# Nanobody replacements against a Herelleviridae Toprim domain protein

The target was a Toprim domain-containing protein from the Herelleviridae, a family of bacteriophages, and the sequence used may be one domain of it. The binder was a nanobody, numbered sequentially along its chain.

Target sequence: MVSVFIVEGWNDDKQLKFTYPDKLETIVTNGTKWHWKIRDKIQAKLDEGKQVYILTDPDAPGQAIADWLKSFFPELVQIDVPKEKACCMTGKRMKYGVEYMSRKDIRDMIGHLID

Starting nanobody: QVQLQESGGGLVAAGGSLRLSCAASGNNFSFPYLGWYRQAPGKERELVASITSTGWINYADSVKGRFTISRDNAKNTVYLAMASLKPEDTAVYYCAALVLDLDPESDDDGEFSFYWGQGTQVTVSS

Computed backbone of the complex, before any changes:
Amino acid sequence: MVSVFIVEGWNDDKQLKFTYPDKLETIVTNGTKWHWKIRDKIQAKLDEGKQVYILTDPDAPGQAIADWLKSFFPELVQIDVPKEKACCMTGKRMKYGVEYMSRKDIRDMIGHLID
Amino acid sequence: QVQLQESGGGLVAAGGSLRLSCAASGNNFSFPYLGWYRQAPGKERELVASITSTGWINYADSVKGRFTISRDNAKNTVYLAMASLKPEDTAVYYCAALVLDLDPESDDDGEFSFYWGQGTQVTVSS
Repeated sequence: MVSVFIVEGWNDDKQLKFTYPDKLETIVTNGTKWHWKIRDKIQAKLDEGKQVYILTDPDAPGQAIADWLKSFFPELVQIDVPKEKACCMTGKRMKYGVEYMSRKDIRDMIGHLID
Repeated sequence: QVQLQESGGGLVAAGGSLRLSCAASGNNFSFPYLGWYRQAPGKERELVASITSTGWINYADSVKGRFTISRDNAKNTVYLAMASLKPEDTAVYYCAALVLDLDPESDDDGEFSFYWGQGTQVTVSS
């Protein structure tokens, strides 16, 4: 069974699937407005016996989402995203996310969770 | 239309106490996560404490045992009781909120919104 990664945005999803085509699944929080829909999606994957990981951005919004998810699913493991490898300067502010990581750094971060 | 209104900052002597409040408001919104961050001059904004609507609490190591976070879900108000204050606690304290839109007409294309308050200054004199 493939691992499931909870990410914030569709660009995070795209970068993960570019690195590991057909080797992982995602749940994207940015495309789901209501907490019960996200909770139902997570519960369905857990009911299938899949491993589910939190892989939100290494910033304040991402950690808030992670803490919210853990409040319903305290058993979920949060992956430590290396902030220095997941950043990009856009205009005058630094942005963070898996979407900005190289494929090598993604493999280093989660490769042990992929079959 | 989400608004965060902070209060309770000020000047206090080392060893003293303060209580911060942040009222979160907005029609058709819920606030699953409320918290406090702080930013001292020349430093990055850092988590102080957070609390979910279900009562899940997170504290920064530097404030454990001295600060207590709580919330009133009926008022969507988060509180930070700060005791044994140190000069190192001097910073602008920002309310932080994760917000969910409760509008039933808005289905799968929404996104989480994250809001900062305007900040309230806490100054601890030695």

The site centered on a helical stretch of the target from A60 to F72, with T29, N30 and H35 alongside. It offered small nonpolar side chains (A60, P61, A64, I65), aromatic rings (W68, F72) and polar groups (D67, K70, S71).

Nothing was measured in the lab; all structures and outcomes were computed. Each mutant was made from and compared with the template, meaning the best design up to that point.

1. The first mutant combined P32I in CDR1 with W56R in CDR2. P32 had rested on target W68, and W56 on target K70, S71 and P74. Predicted binding was essentially unchanged, and the template was kept. I32 still met W68, while R56 retained K70 and S71 but put a positive charge near the lysine. A new hydrogen bond from binder N58 to target D67 may have offset that repulsion.

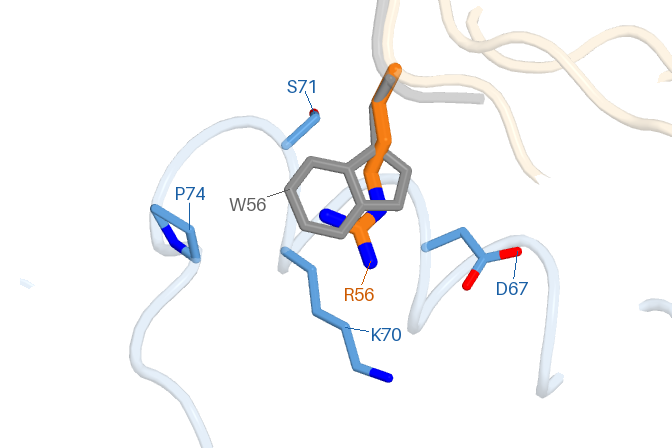
W56R beside target D67, K70, S71 and P74, with the old side chain gray, the new one orange and target residues blue. Throughout, dashed lines are the polar contacts of just the one model drawn; the discussion ignores those that don't recur across predictions.

2. Y33A and L98T changed neighbors on the helix: Y33 in CDR1 had touched target A64 and D67, and L98 in CDR3 target A64 and I65. The pair was predicted to destabilize the complex severely and was dropped. No reliable binding arrangement emerged. Shrinking both side chains probably left the nonpolar surface around A64 poorly covered.

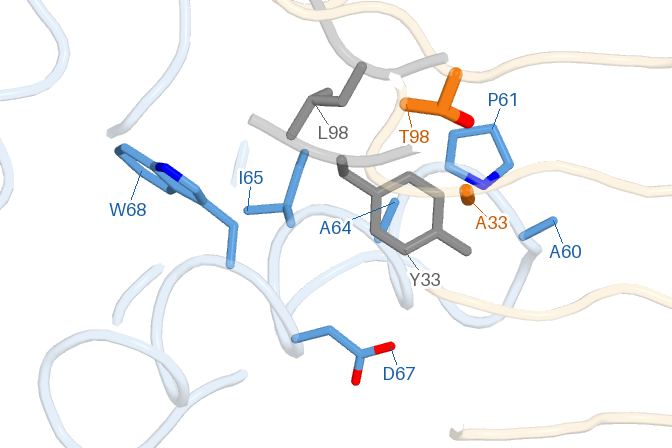
L98T and Y33A with target A60, P61, A64, I65, D67 and W68.

3. S106T and F114P both lay in CDR3, where S106 had only grazed target K33 and F114 had covered target A60, P61 and A64. The mutant came out far behind in the prediction and was discarded. Its position on the target was uncertain. F114P was the likelier cause, since proline removes the broad ring and constrains the backbone.

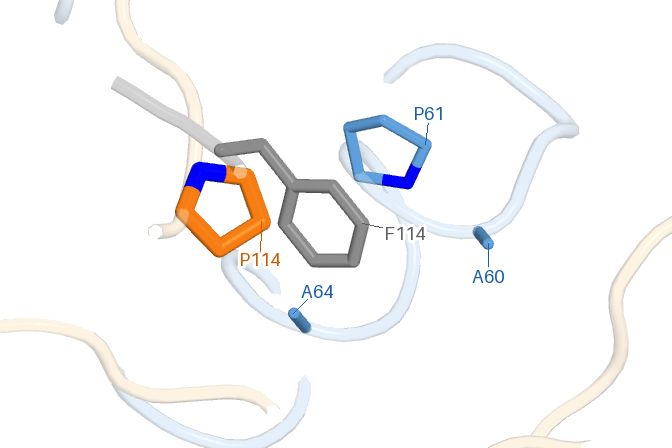
F114P with target A60, P61 and A64.

4. S106D and D107P replaced two CDR3 residues that had each brushed target K33. The prediction came out about level, so the template stayed. The nanobody shifted, with D106 just reaching target K37 and P107 making no lasting contact. Binder E111 lost target N30, and binder F112 lost target I65. This part of the loop appeared to contribute little.

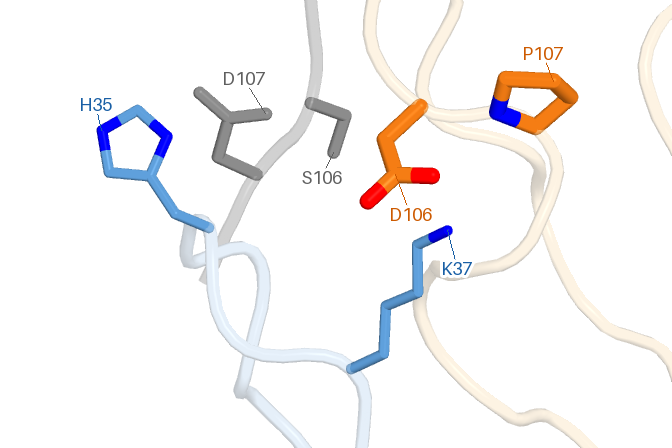
S106D and D107P near target H35 and K37, with the old binder overlaid on the new pose.

5. T54A in CDR2 was paired with D108W in CDR3. T54 had leaned on target F72, whereas D108 had no consistent partner. Expected affinity hardly moved, and neither replacement was kept. A54 only skimmed target S71 and W108 target K33, while binder T52 gained target D67. The tryptophan apparently found little surface to bury itself against.

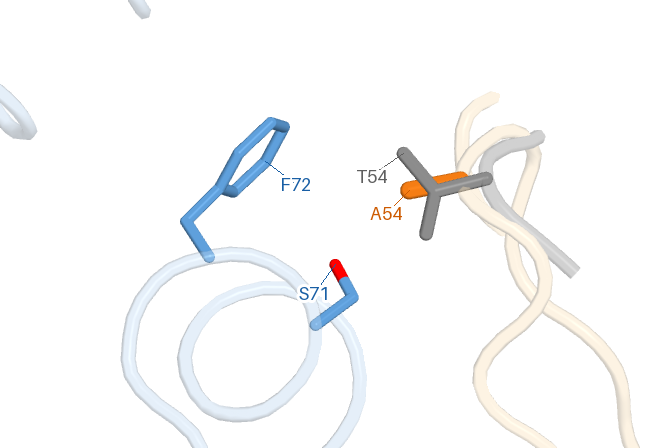
T54A with target S71 and F72.

6. D109Y and F112Y put two tyrosines into CDR3. D109 had been marginally in contact with target G31, and F112 had lain against target T29, I65 and W68. This mutant was predicted to strengthen binding and became the template. In a shifted pose, Y109 lay on target W34, and Y112 met target H35 and W68 and hydrogen-bonded to the latter. Binder T52 and T54 also reached W68, and binder N58 bonded to target D67. Added aromatic contact and the tyrosine hydroxyl at 112 could both have helped.

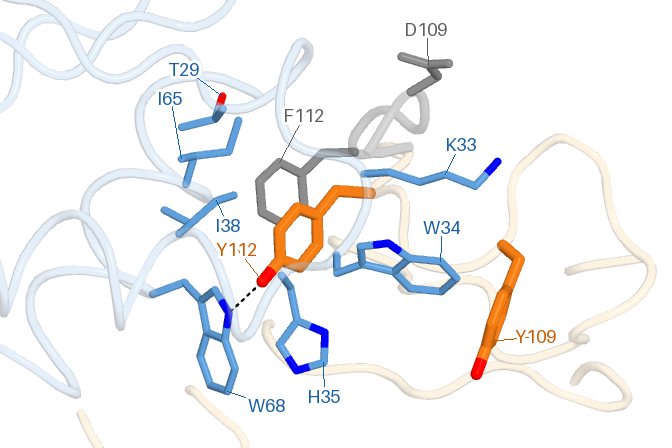
F112Y and D109Y among target T29, K33, W34, H35, I38, I65 and W68.

7. W56E came with F114M. W56 had spanned target D67, K70 and S71, and F114 still covered target A60, P61 and A64. The replacements were expected to reduce affinity sharply and were not kept. The complex could not be modelled with confidence. Glutamate may have been repelled by D67, and flexible methionine may have been a poor substitute for a flat ring.

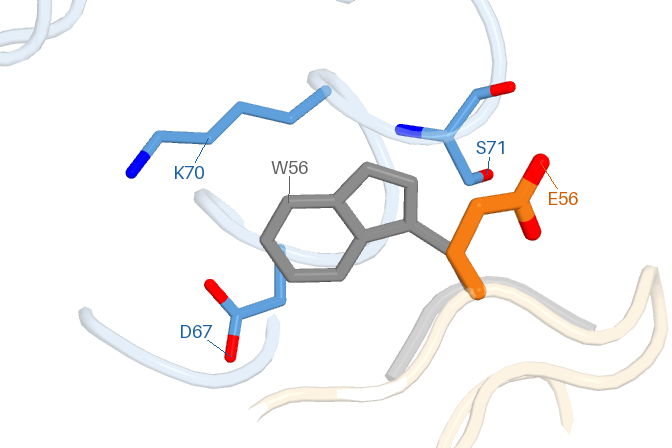
W56E near target D67, K70 and S71, with the mutant overlaid on the template's pose.

8. Y109F removed the hydroxyl from the ring on target W34, and F114I changed the residue over target A60, P61 and A64. Predicted binding weakened greatly, leaving the template in place. No dependable pose was found. Y109F was the milder change, so suspicion fell on position 114, where a branched side chain might not lie flat against the helix.

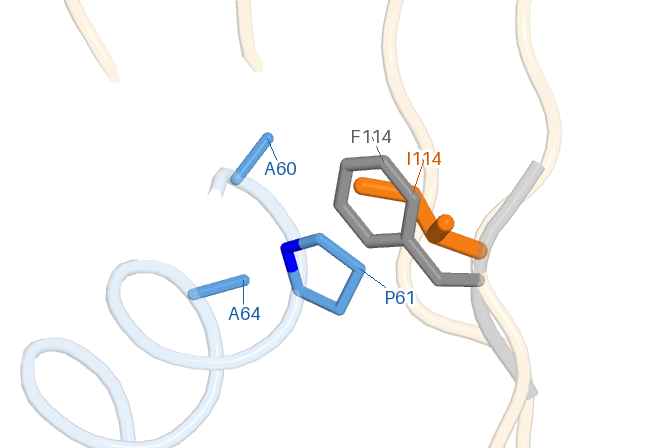
F114I with target A60, P61 and A64.

9. Y33R replaced the ring beside target A64 and D67, and L100S the CDR3 leucine on target H35. The mutant fell far behind in the prediction and was set aside. There were no trustworthy contacts to read. Arginine could in principle pair with D67, but it may have fitted badly beside A64, and serine offered H35 much less surface.

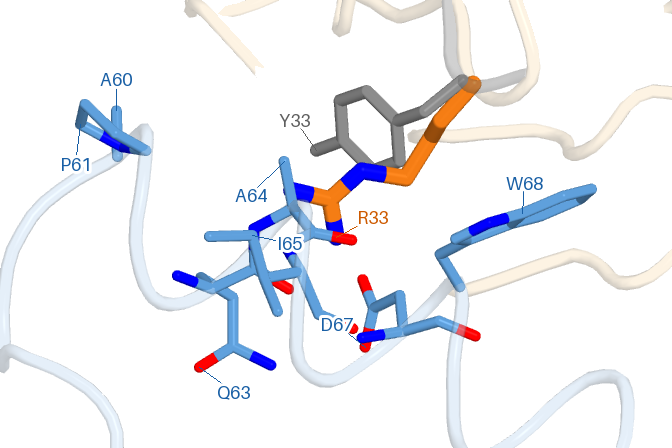
Y33R near target A60, P61, Q63, A64, I65, D67 and W68, overlaid on the template's pose.

10. T54Q was combined with L98V. T54 had touched target W68 and F72 and hydrogen-bonded to target S71, while L98 had reached target A64, I65 and W68. A large destabilization of the complex was predicted, and the template stood. Q54 only grazed S71 and F72, V98 only grazed A64, and binder Y112 lost its bond to W68. New hydrogen bonds from framework Y37 and E44 did not compensate. Valine was probably too short to fill the leucine's place.

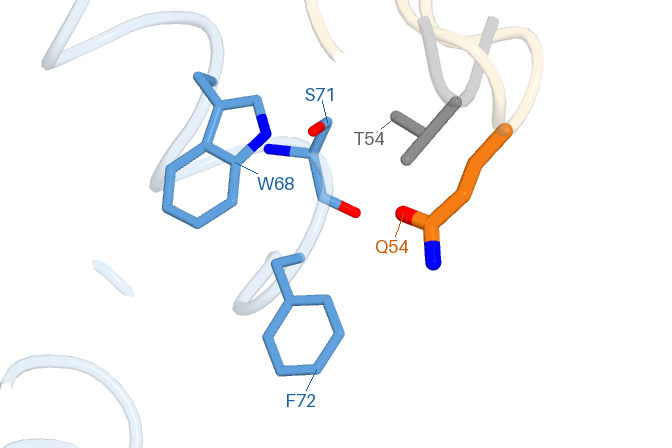
T54Q with target W68, S71 and F72.

11. Y112W enlarged the ring that met target H35 and W68, and F114V shrank the side chain over target A60, P61 and A64. Together they were predicted to weaken binding drastically and were dropped. The nanobody had no well-defined placement. Tryptophan lacked the hydroxyl that probably bonded to W68, and valine could cover little of the helix, so either might have been responsible.

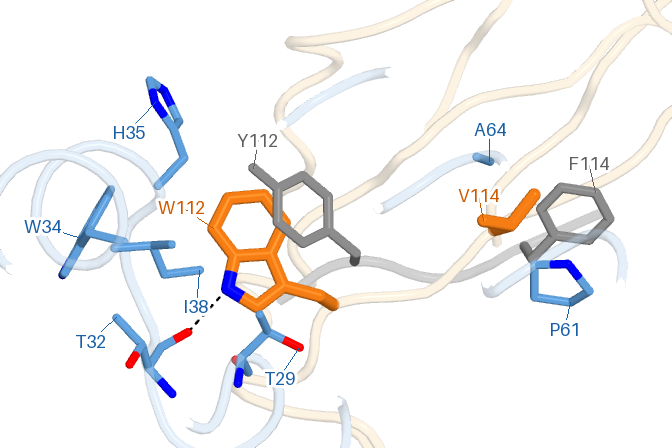
Y112W and F114V with target T29, T32, W34, H35, I38, P61 and A64.

12. S53R in CDR2 accompanied L98D. S53 had been at the fringe of target W68, and L98 had nestled among target A64, I65 and W68. Expected affinity dropped steeply, and the template was retained. No credible complex resulted. Burying a carboxylate among nonpolar side chains is costly, which made L98D the more plausible cause.

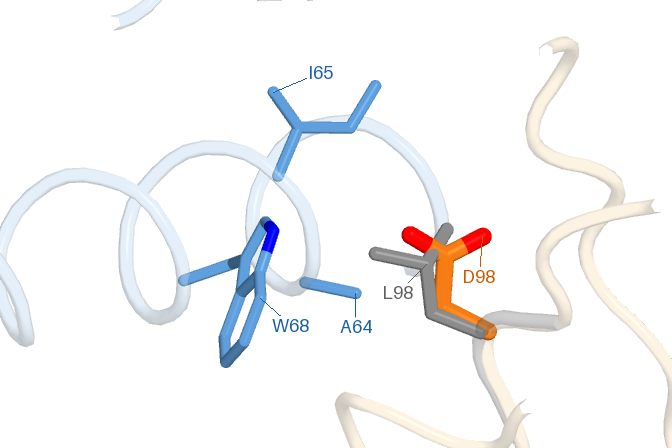
L98D near target A64, I65 and W68, overlaid on the template's pose.

13. Y33V and E111D shortened the residue beside target A64 and D67 and the CDR3 residue lying against target K33. This mutant came out far behind in the prediction and went no further. Its binding mode was unresolved. Valine could neither cover the helix like tyrosine nor hydrogen-bond through its side chain, and aspartate may have fallen short of K33.

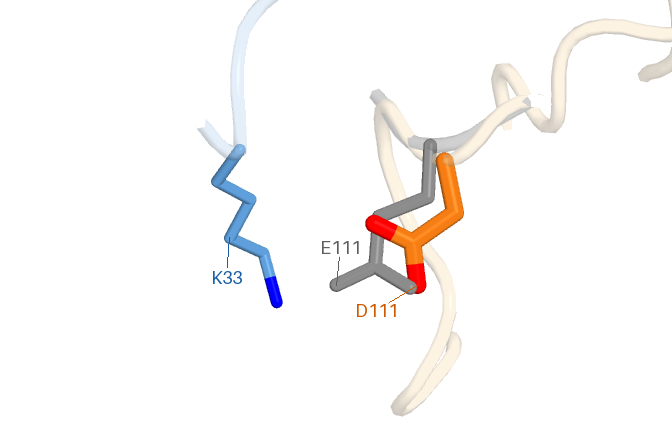
E111D near target K33, overlaid on the template's pose.

14. Y33Q was tried with G110L in CDR3. Y33 had touched target A64 and D67, and G110 had passed lightly by target K33, W34 and H35. The pair was predicted to destabilize the complex strongly and was not adopted. Q33 kept A64 and hydrogen-bonded to D67, and L110 reached target W36. However, binder D107 lost its backbone bond to K33, and binder Y112 left H35. Replacing glycine may have distorted the loop, though the contacts did not settle the cause.

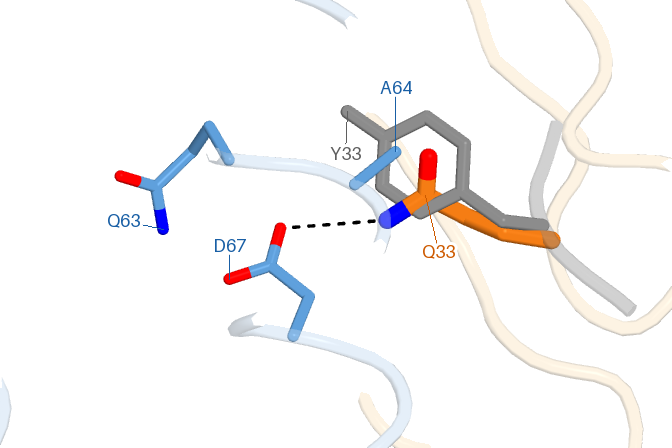
Y33Q with target Q63, A64 and D67.

15. Y33F took the hydroxyl off the ring at target A64 and D67, and L100N made the residue on target H35 polar. The mutant was expected to reduce affinity, so the template remained. F33 kept both contacts, and N100 even hydrogen-bonded to H35, but binder L98 lost target W68 and binder D107 its backbone bond to target K33. The new bond may not have repaid the loss of leucine's nonpolar surface.

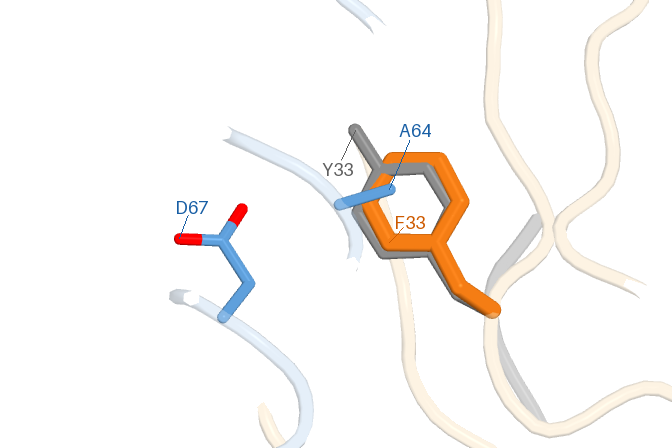
Y33F with target A64 and D67.

16. Y33N and W56Y changed the rings on either side of target D67; Y33 had also touched target A64, and W56 target K70 and S71. The mutant was predicted to stabilize the complex and became the template. N33 lay against A64 and hydrogen-bonded to its backbone, while Y56 kept all of the tryptophan's partners. Binder L102 gained target H35 as binder Y112 left it, and binder Y109 gained target K33. Asparagine may have had just the length to reach the helix backbone, although neither replacement was tested alone.

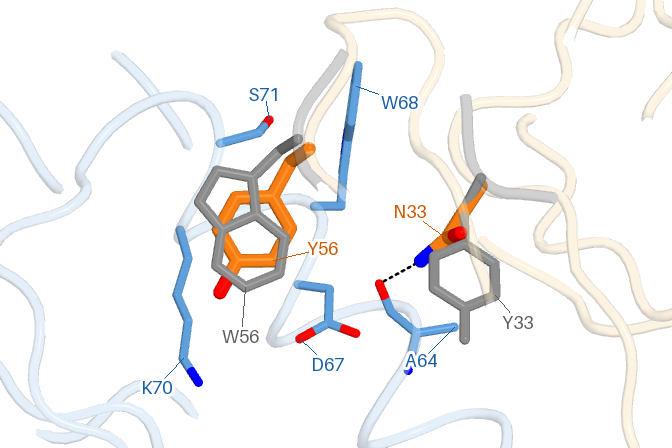
W56Y and Y33N with target A64, D67, W68, K70 and S71.

17. T54W was paired with Y112F. T54 had touched target W68 and F72 and bonded to target S71. Y112 had met target T29 and W68, hydrogen-bonding to W68 and, through its backbone, to target N30. The mutant came out behind in the prediction and was dropped. W54 lay on S71 and F72 without the hydrogen bond, and F112 kept only its packing against W68. Losing both hydroxyls probably cost more than the larger ring at 54 returned.

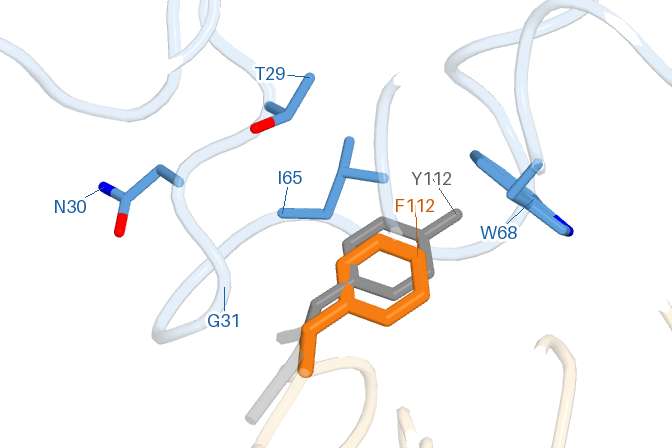
Y112F with target T29, N30, G31, I65 and W68.

18. Y56G removed the side chain across target D67, K70 and S71, while Y112F again altered the residue at target T29, N30 and W68. Binding was predicted to weaken, and the template was kept. G56 scarcely reached S71. F112 held T29, N30 and W68 and added target I65, but had no hydrogen bond to W68. That loss recurred from the previous mutant, suggesting a role for the hydroxyl, although the bare position 56 could also explain the result.

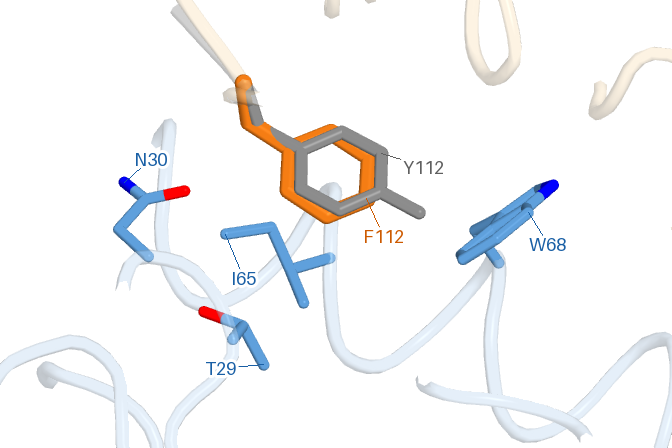
Y112F with target T29, N30, I65 and W68.

The best design was mutant 16, which carried Y33N, W56Y, D109Y and F112Y. It came out far ahead of the starting nanobody in the prediction, with a confidently modelled interface.

Final nanobody: QVQLQESGGGLVAAGGSLRLSCAASGNNFSFPNLGWYRQAPGKERELVASITSTGYINYADSVKGRFTISRDNAKNTVYLAMASLKPEDTAVYYCAALVLDLDPESDDYGEYSFYWGQGTQVTVSS

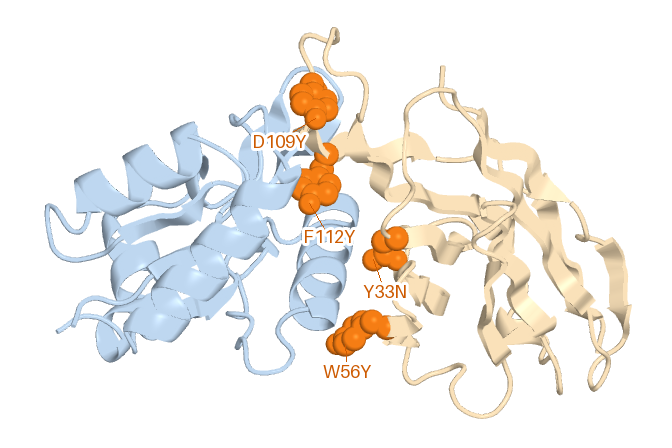
The whole final complex, with the target pale blue, the binder pale orange and side chains that differ from the start as orange spheres.

The predictions favored nonpolar cover for the target helix, with binder F114 over A60, P61 and A64, supported by framework Y37 and W116 at A60, and binder L98 among A64, I65 and W68. Every mutant that changed 98 or 114 fell far behind, though each carried a second replacement.

Around that core, the predictions favored well-placed hydrogen bonds: binder N33 to the backbone of target A64, Y112 to target W68, T54 to target S71 and N58 to target D67. They also favored tyrosine at binder 56 across target D67, K70 and S71, leucine at 100 against target H35, and tyrosine at 109 beside target K33 and W34. Binder positions 106 to 108 appeared comparatively tolerant.

On this paired evidence, the changes to avoid were shorter or charged residues at 98, nonaromatic ones at 114, small polar ones at 100, and loss of the tyrosine hydroxyl at 112. At 33, asparagine was the only substitute for tyrosine that appeared in a favored design.